Single replacements in a minibinder against an ASCH domain-containing protein

Our target was an ASCH domain-containing protein from Micrococcales, with this sequence: MSRIATFWAAARAAAPELPEDPPAADRIWGFGATPEHADSLLALVLAGVKTGTASYLWEYEAEGEPLPAAGEYDIILDGSGHPRAVTVTNSVEVVPFDEVTDEHARAEGEDDRSLESWRRIHRDFYEQHVDLARPFASDMPMVCERFRVVFAG

The starting design was a minibinder of 73 residues: MKIYVYRDGNTLVLATEPDLKWIPLSHGRMRLVEPVSETDIDDIEEVREEAKRNGFKLYFVDENGRLRRIPLD

Backbone model:
């Protein structure tokens, strides 16, 4: 039995409302850009500090991918690739970068949780890890998600 | 010198390490990947041309574990 199947069975035992089948492979992932980053952000999720995440609408557009939607489940991996949490998306909003709120920045839980840190972190991430022809713009559309933990293993 | 080729969707990642498990590809997320094939550093141009022909993004993992885009033009 795979690690995912074992984890999902434990999740369903604790939260019977979960679907019989685990999420598809594209909904099984870790936060961030490195294994160490995935571990630190997962720790914030498990502590209840991180309840939001953000991504770049231009990436969805460039790849022709549908936006995330409320009610979707994800399995969050630690930096070693082990499943550690089931989350459900509560809401999705598309917001210009310079209009993201301090409430959302706080929900992402990174660094000192300030909007200033959030802006620096997300601009730096875009410039270092997102390979689009479009340069960073202060009004670029961000896909802001809120979620909660359904199960932690 | 061996080069390991990893794949996630329309992205190819070249690395010198055989055990690369994580690739930070899109949407601020990391995915588990496994090697698809091996090649030699002398044959990287063939990989670039295959990526260009198929519309794949092509990256190289540097010594610090960071992704560096390999231009296809």

Let's begin with the site. On the target, a strand from I28 to F31 led into a loop at G32, A33 and T34. An acidic stretch carried E59, E63 and E65, along with the aromatic Y60, and the site also took in L77 to G81 and the region from F125 to D131. Every structure and every effect on binding that follows was computed, and none was measured. The starting design, our first working design, had no reliable placement on the target.

1. We start with L32->R, in the binder's fourth strand, which ranked about level with the working design. A hydrophobic side chain became a long, positively charged one, but the model could not place the binder with confidence in either case, so there were no contacts to compare. Leucine stayed.

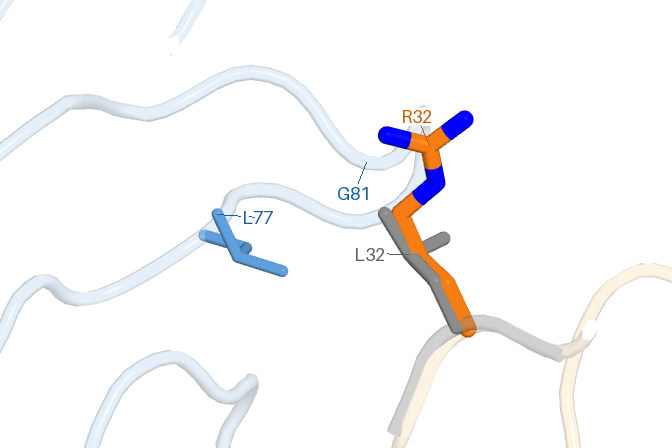
Binder replacement L32->R, with the old side chain in gray, the new one in orange, and target residues L77 and G81 in blue. Only one of the repeated predictions is pictured each time, with dashes for its possible hydrogen bonds; the text counts only contacts that most of the models share.

2. H27->K, in a binder loop, made no real difference in silico. Lysine offered a flexible chain and a positive charge in place of the histidine ring, yet the binder's position remained unsettled. The replacement was not kept.

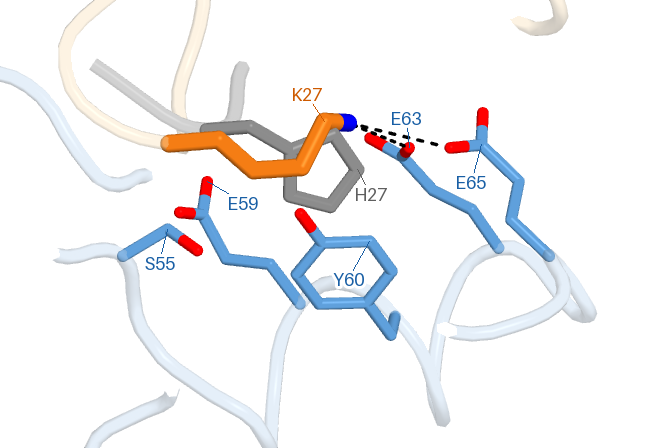
Binder replacement H27->K, with target residues S55, E59, Y60, E63 and E65.

3. At the same loop position, H27->N left the binder about as likely to bind, by the model. This time a contact did emerge, with the small, neutral asparagine resting against target Y60. That contact brought no advantage in rank, and the working design kept its histidine.

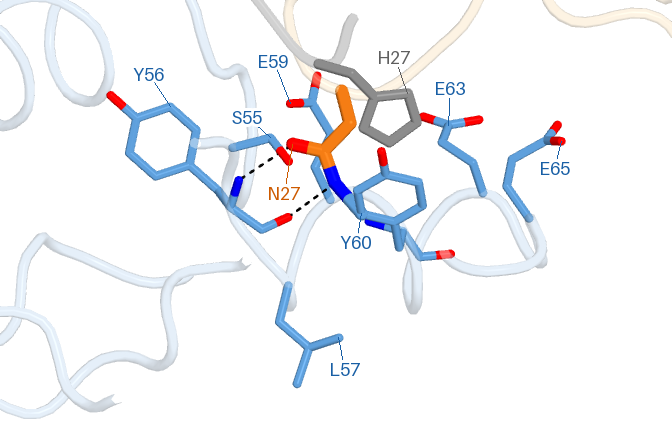
H27->N in the binder, shown with target residues including Y56, E59 and Y60.

4. With K57->R, in the binder's sixth strand, the ranking was essentially unchanged. Arginine preserved the positive charge while spreading it over a broader group with more hydrogen-bond donors. Neither version had a dependable pose, and lysine was retained.

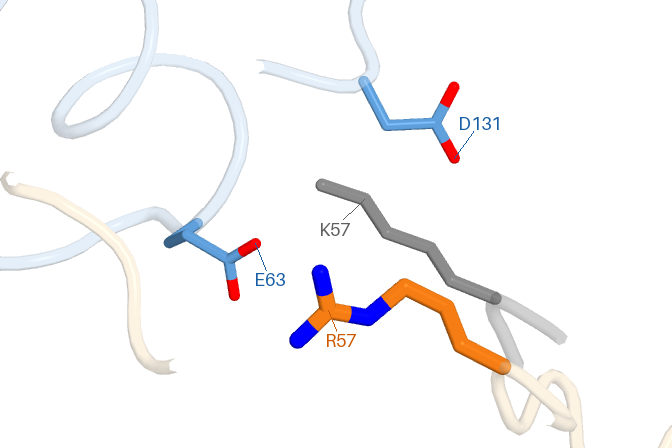
Binder replacement K57->R, with target residues E63 and D131.

5. Back in the binder's fourth strand, L32->H performed much like the working design in silico. A polar ring did no more than arginine had to settle the binder on the target, so we again carried leucine forward.

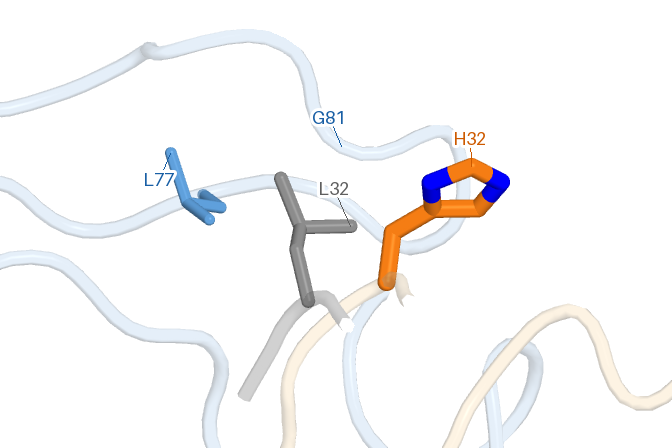
A close view of binder L32->H and target residues L77 and G81.

6. The binder loop replacement G28->H also ranked about the same. Replacing glycine adds a side chain and narrows the backbone's choice of angles, but with no trustworthy complex before or after, we could not see what that meant at the interface. Glycine stayed.

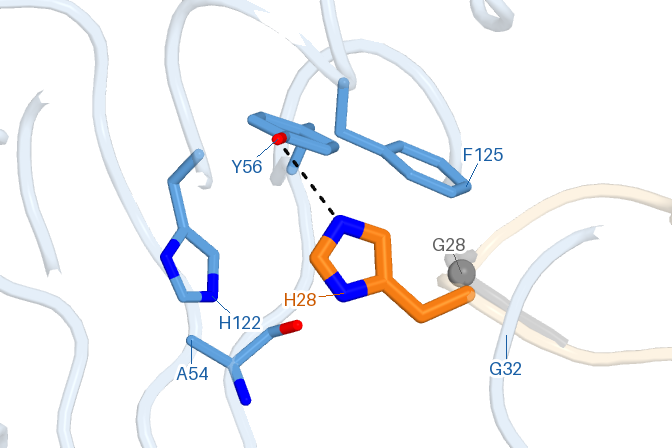
Binder replacement G28->H, with target residues G32, A54, Y56, H122 and F125.

7. S26->H, in the same binder loop, was neither more nor less likely to bind, by the model. A small hydroxyl side chain gave way to a larger ring, and the placement was still uncertain. The starting sequence remained the working design.

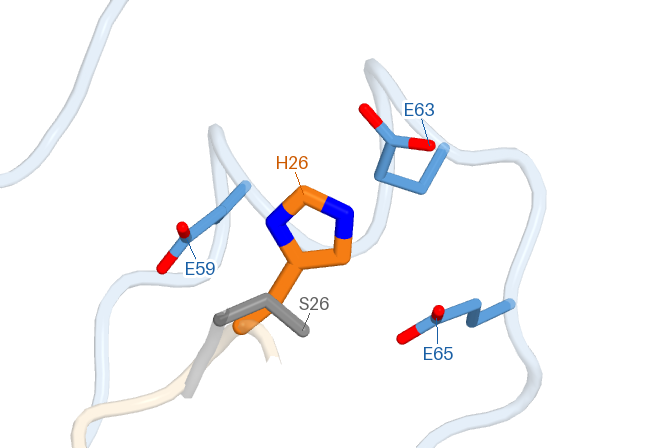
S26->H in the binder, shown with target residues E59, E63 and E65.

8. Next came D8->N, in the binder's first strand, and it ranked higher. The binder now took up a defined pose, in which N8 only grazed target A25. So faint a contact hardly explains the gain. Asparagine is close to aspartate in shape but uncharged, so one possibility is that shedding a negative charge eased the approach to a largely acidic site. This variant became the working design.

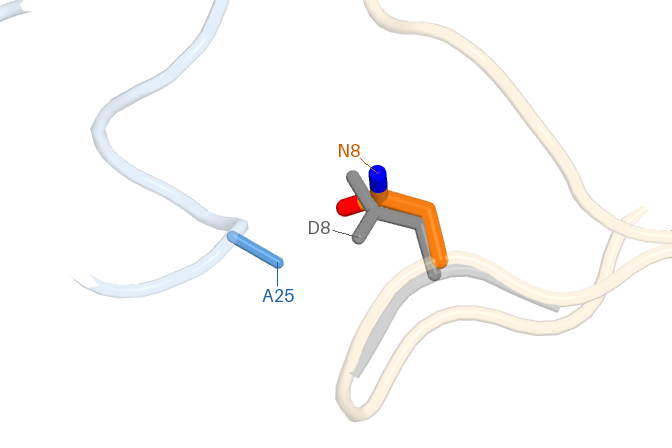
Binder replacement D8->N with target A25, the old binder laid onto the new pose.

9. H27->A, in the binder loop, outperformed that new working design in silico. Histidine had lain against target E59 and Y60 and hydrogen-bonded to target E65, while its backbone bonded to E59. Alanine kept the backbone bond and nestled against target Y56 and F125 instead. Elsewhere, binder R66 met target D131, and binder R29 came near the like charge of target R27. Binder W22 lost its hydrogen bond to the backbone of target G79, and binder M30 and K57 lost their packing with target P35 and E63, respectively. With so much shifting, the gain may have come from a reseating of the whole interface. A27 was carried forward with N8.

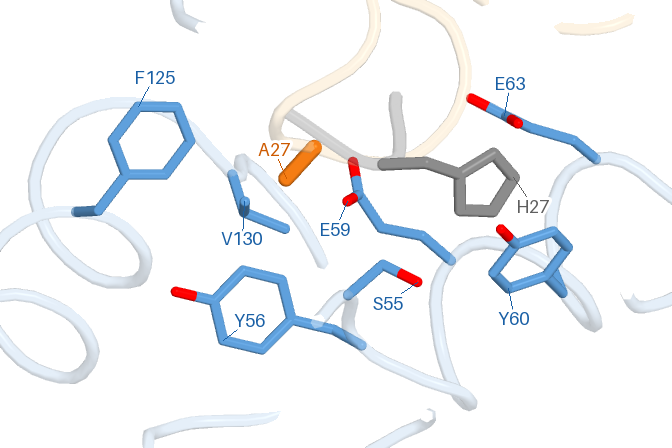
Binder replacement H27->A, with target residues including Y56, E59, Y60 and F125.

10. P24->L, in the binder's third strand, made the design far more likely to bind, by the model. Proline had made no consistent contact with the target, whereas leucine reached target A33 and H129. Binder A27 gave up its contact with target F125. The likely benefit was a hydrophobic side chain covering surface that had gone unused, although removing a proline may also have relaxed the strand. The working design now held N8, L24 and A27.

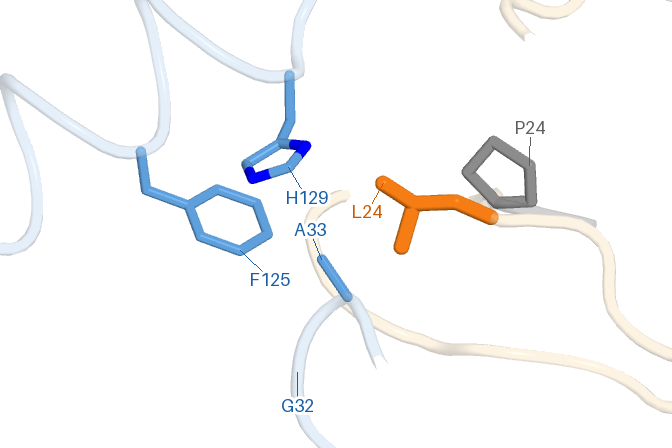
A close view of binder P24->L and target residues G32, A33, F125 and H129.

11. In the binder loop, S26->P ranked far lower. Serine had sat against target Y60 and hydrogen-bonded to target E63 through both its side chain and its backbone. Proline merely leaned on E63. It has neither a hydroxyl nor a backbone NH to offer a carboxylate, which probably accounts for much of the loss. Its neighbours suffered too: binder L25 left target E63, binder A27 left target Y56, and binder G28 lost its backbone bond with target G32. New contacts from binder W22, M30 and R31 did not compensate, and serine stayed.

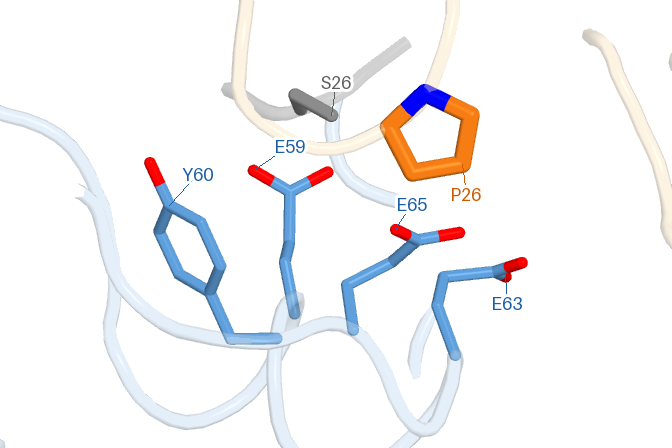
Binder replacement S26->P, with target residues E59, Y60, E63 and E65.

12. R69->E reversed a charge in the binder's seventh strand, and the variant underperformed by a wide margin in silico. Arginine had hydrogen-bonded to the backbone of target A62 and E63. With glutamate, the model could no longer place the binder reliably. Glutamate cannot donate hydrogen bonds to backbone carbonyls, and it was presumably repelled by this acidic stretch as well. Arginine was retained.

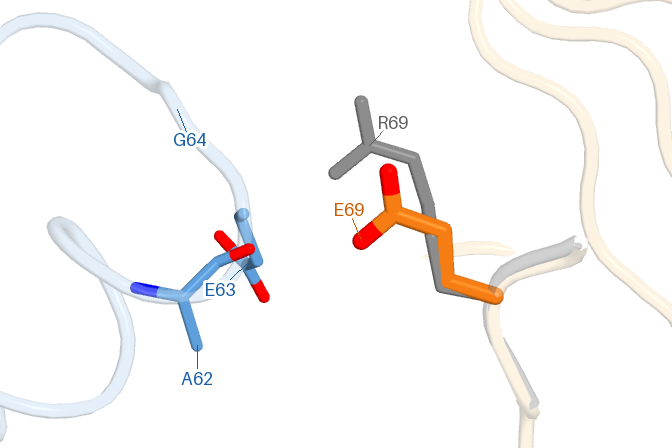
Binder replacement R69->E with target A62, E63 and G64, the variant laid onto the earlier design's pose.

13. At the same position, R69->W was less likely to bind than the working design, by the model. Tryptophan just brushed target A62, and arginine's bonds to the target backbone were gone. Taken together, the two variants suggest that this spot favored a flexible, positive hydrogen-bond donor, with a neutral ring costing less than a negative charge. R69 stayed.

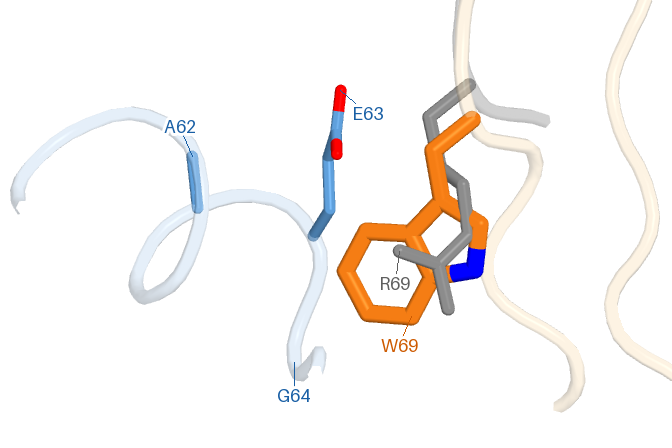
R69->W in the binder, shown with target residues A62, E63 and G64.

14. The variant with L25->I, in the binder's third strand, ranked lower. Leucine had rested on target E63, which isoleucine scarcely reached. The two are isomers, but isoleucine branches next to the backbone, and that shape may have fitted less well here. Binder A27 regained target F125, and binder D62 was no longer close to the like charge of target D131, yet these apparently helpful shifts were not enough. Leucine was kept.

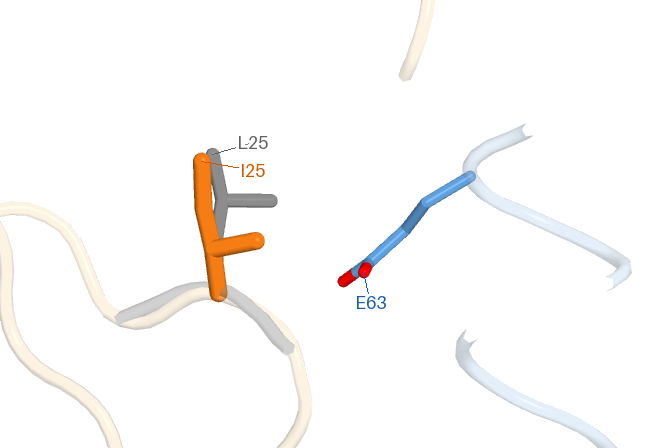
A close view of binder L25->I and target residue E63.

15. R66->K, in the binder's seventh strand, came out about even in silico. Arginine had hydrogen-bonded to the backbone of target Q128 and lain against target D131. Lysine kept the bond and lost the packing, which suggests that the packing mattered little as long as a positive donor remained. The working design was unchanged.

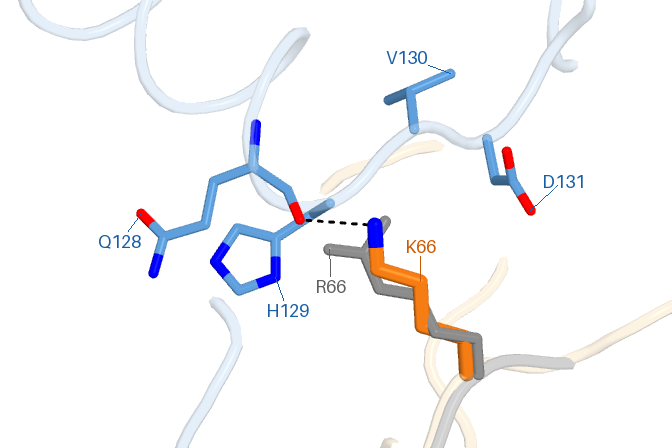
Binder replacement R66->K, with target residues Q128, H129, V130 and D131.

16. M30->Q, in the binder's fourth strand, underperformed in silico. Methionine had made a backbone-to-backbone hydrogen bond with target G30 and stretched along target G32, A33 and T34. Glutamine kept all of this and added hydrogen bonds to the backbone of target F31, G32 and T34, so the contacts alone do not explain the drop. A polar amide must give up water to enter an interface, and perhaps the new bonds did not repay that cost. Methionine stayed.

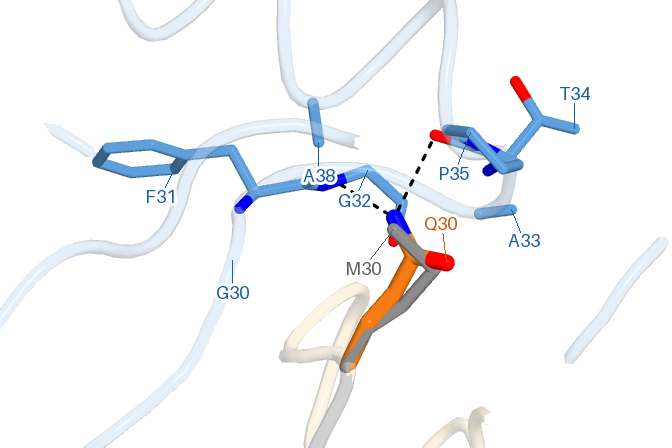
M30->Q in the binder, shown with target residues G30 through P35 and A38.

17. Returning to the binder loop, we come to A27->Y, which ranked on a par with the working design. Alanine had touched target S55 and Y56, with a backbone bond to target E59. Tyrosine lay instead against target E59, Y60, E63 and E65. Binder S26 picked up target E59 while losing target Y60 and its own backbone bond to target E63. Binder L25 also left E63, and binder W22 regained its bond to target G79. Gains and losses seem to have cancelled, so small size was not essential here. Alanine was retained.

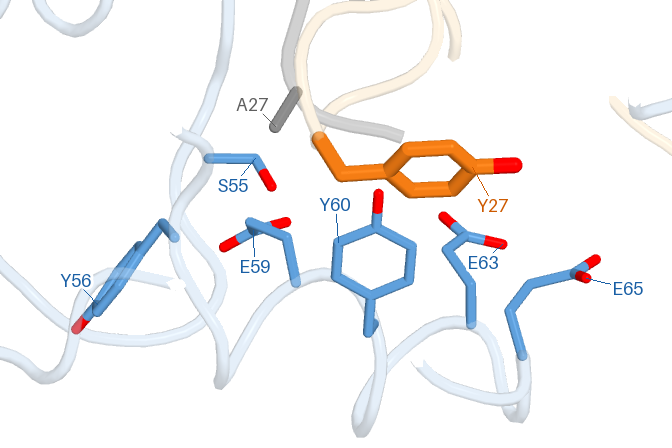
Binder replacement A27->Y, with target residues S55, Y56, E59, Y60, E63 and E65.

18. With M30->V, in the fourth strand, the binder was far less likely to bind, by the model. The backbone bond to target G30 survived, but valine touched only that residue, leaving methionine's contacts with target G32, A33 and T34 unmade. Binder S26 and A27 lost target Y60 and Y56, respectively, and binder K57 lost its bond to the backbone of target G64. A short, branched side chain apparently could not span the target loop, hydrophobic though it was. The variant was set aside.

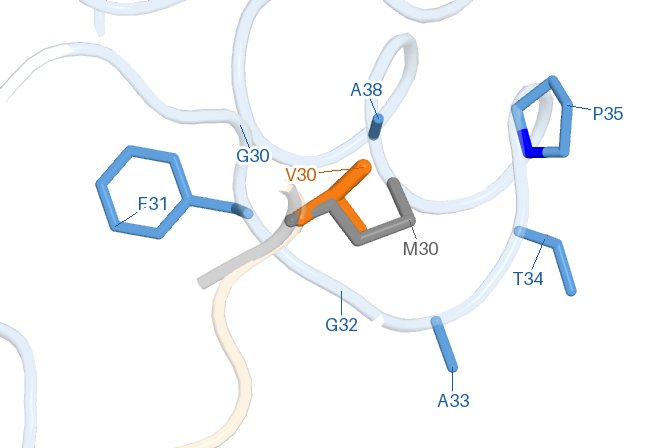
A close view of binder M30->V and target residues G30 through P35 and A38.

19. M30->Y put an aromatic ring at the same binder position and ranked far lower. Tyrosine kept the backbone bond but lay against target G30 and A38, away from the loop that methionine had followed. Binder W22 parted from target L77, binder S26 from target Y60, and binder K57 lost its bond to target G64. Across these variants, a slender, flexible shape seems to have mattered most, since glutamine had that shape and lost the least. M30 remained.

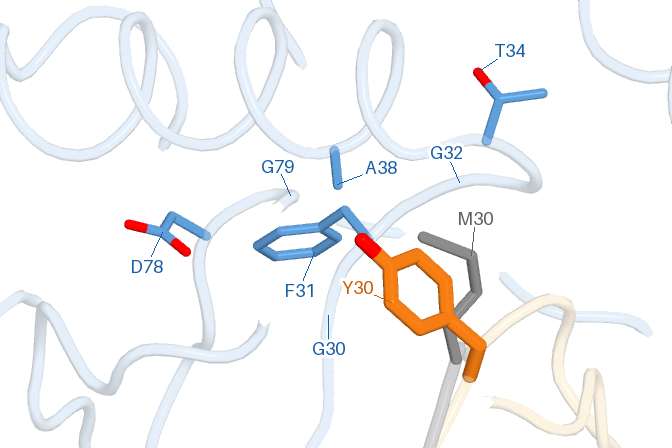
Binder replacement M30->Y, with target residues including G30, G32, T34 and A38.

The best design overall was variant 10, which carried D8->N, P24->L and H27->A. It ranked far higher than the start, and its interface was predicted with confidence. Here is its sequence: MKIYVYRNGNTLVLATEPDLKWILLSAGRMRLVEPVSETDIDDIEEVREEAKRNGFKLYFVDENGRLRRIPLD

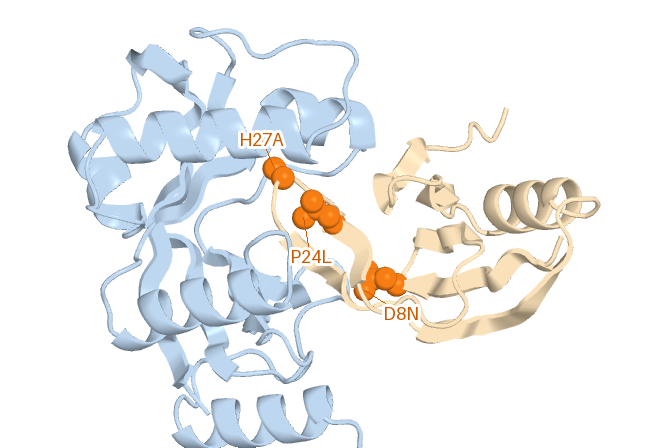
The whole final complex, with the target in pale blue, the binder in pale orange, and the side chains that differ from the start as orange spheres.

So what did this target want from a binder? The predictions favored an interface built around binder positions 22 to 32. Binder G28 and M30 paired their backbones with target G32 and G30, and position 30 did best with a long, unbranched, nonpolar side chain. Leucine at binder position 24, against target A33 and H129, gave the largest gain. Leucine was also preferred at 25, and a small hydrogen-bond donor, serine, at 26, both facing target E63. At binder position 27, alanine outranked histidine, and tyrosine did about as well as alanine. Binder W22 and L32 covered target L77 and G81, although neither was varied once a pose was established.

Around that core, the predictions favored positive donors facing acids and backbone carbonyls. The clearest case was binder R69, at target A62 and E63, while binder position 66 accepted arginine or lysine. Modelled salt bridges joined binder R31 and K57 to target E65, binder R29 to target E145, and binder R68 to target D131, though their separate worth was not established. Neutral asparagine was preferred to aspartate at binder position 8, despite having no steady contact in the final complex. The things to avoid in the binder, by the model, were proline at 24 or 26, isoleucine at 25, glutamate or tryptophan at 69, and a polar, short and branched, or aromatic side chain in place of M30.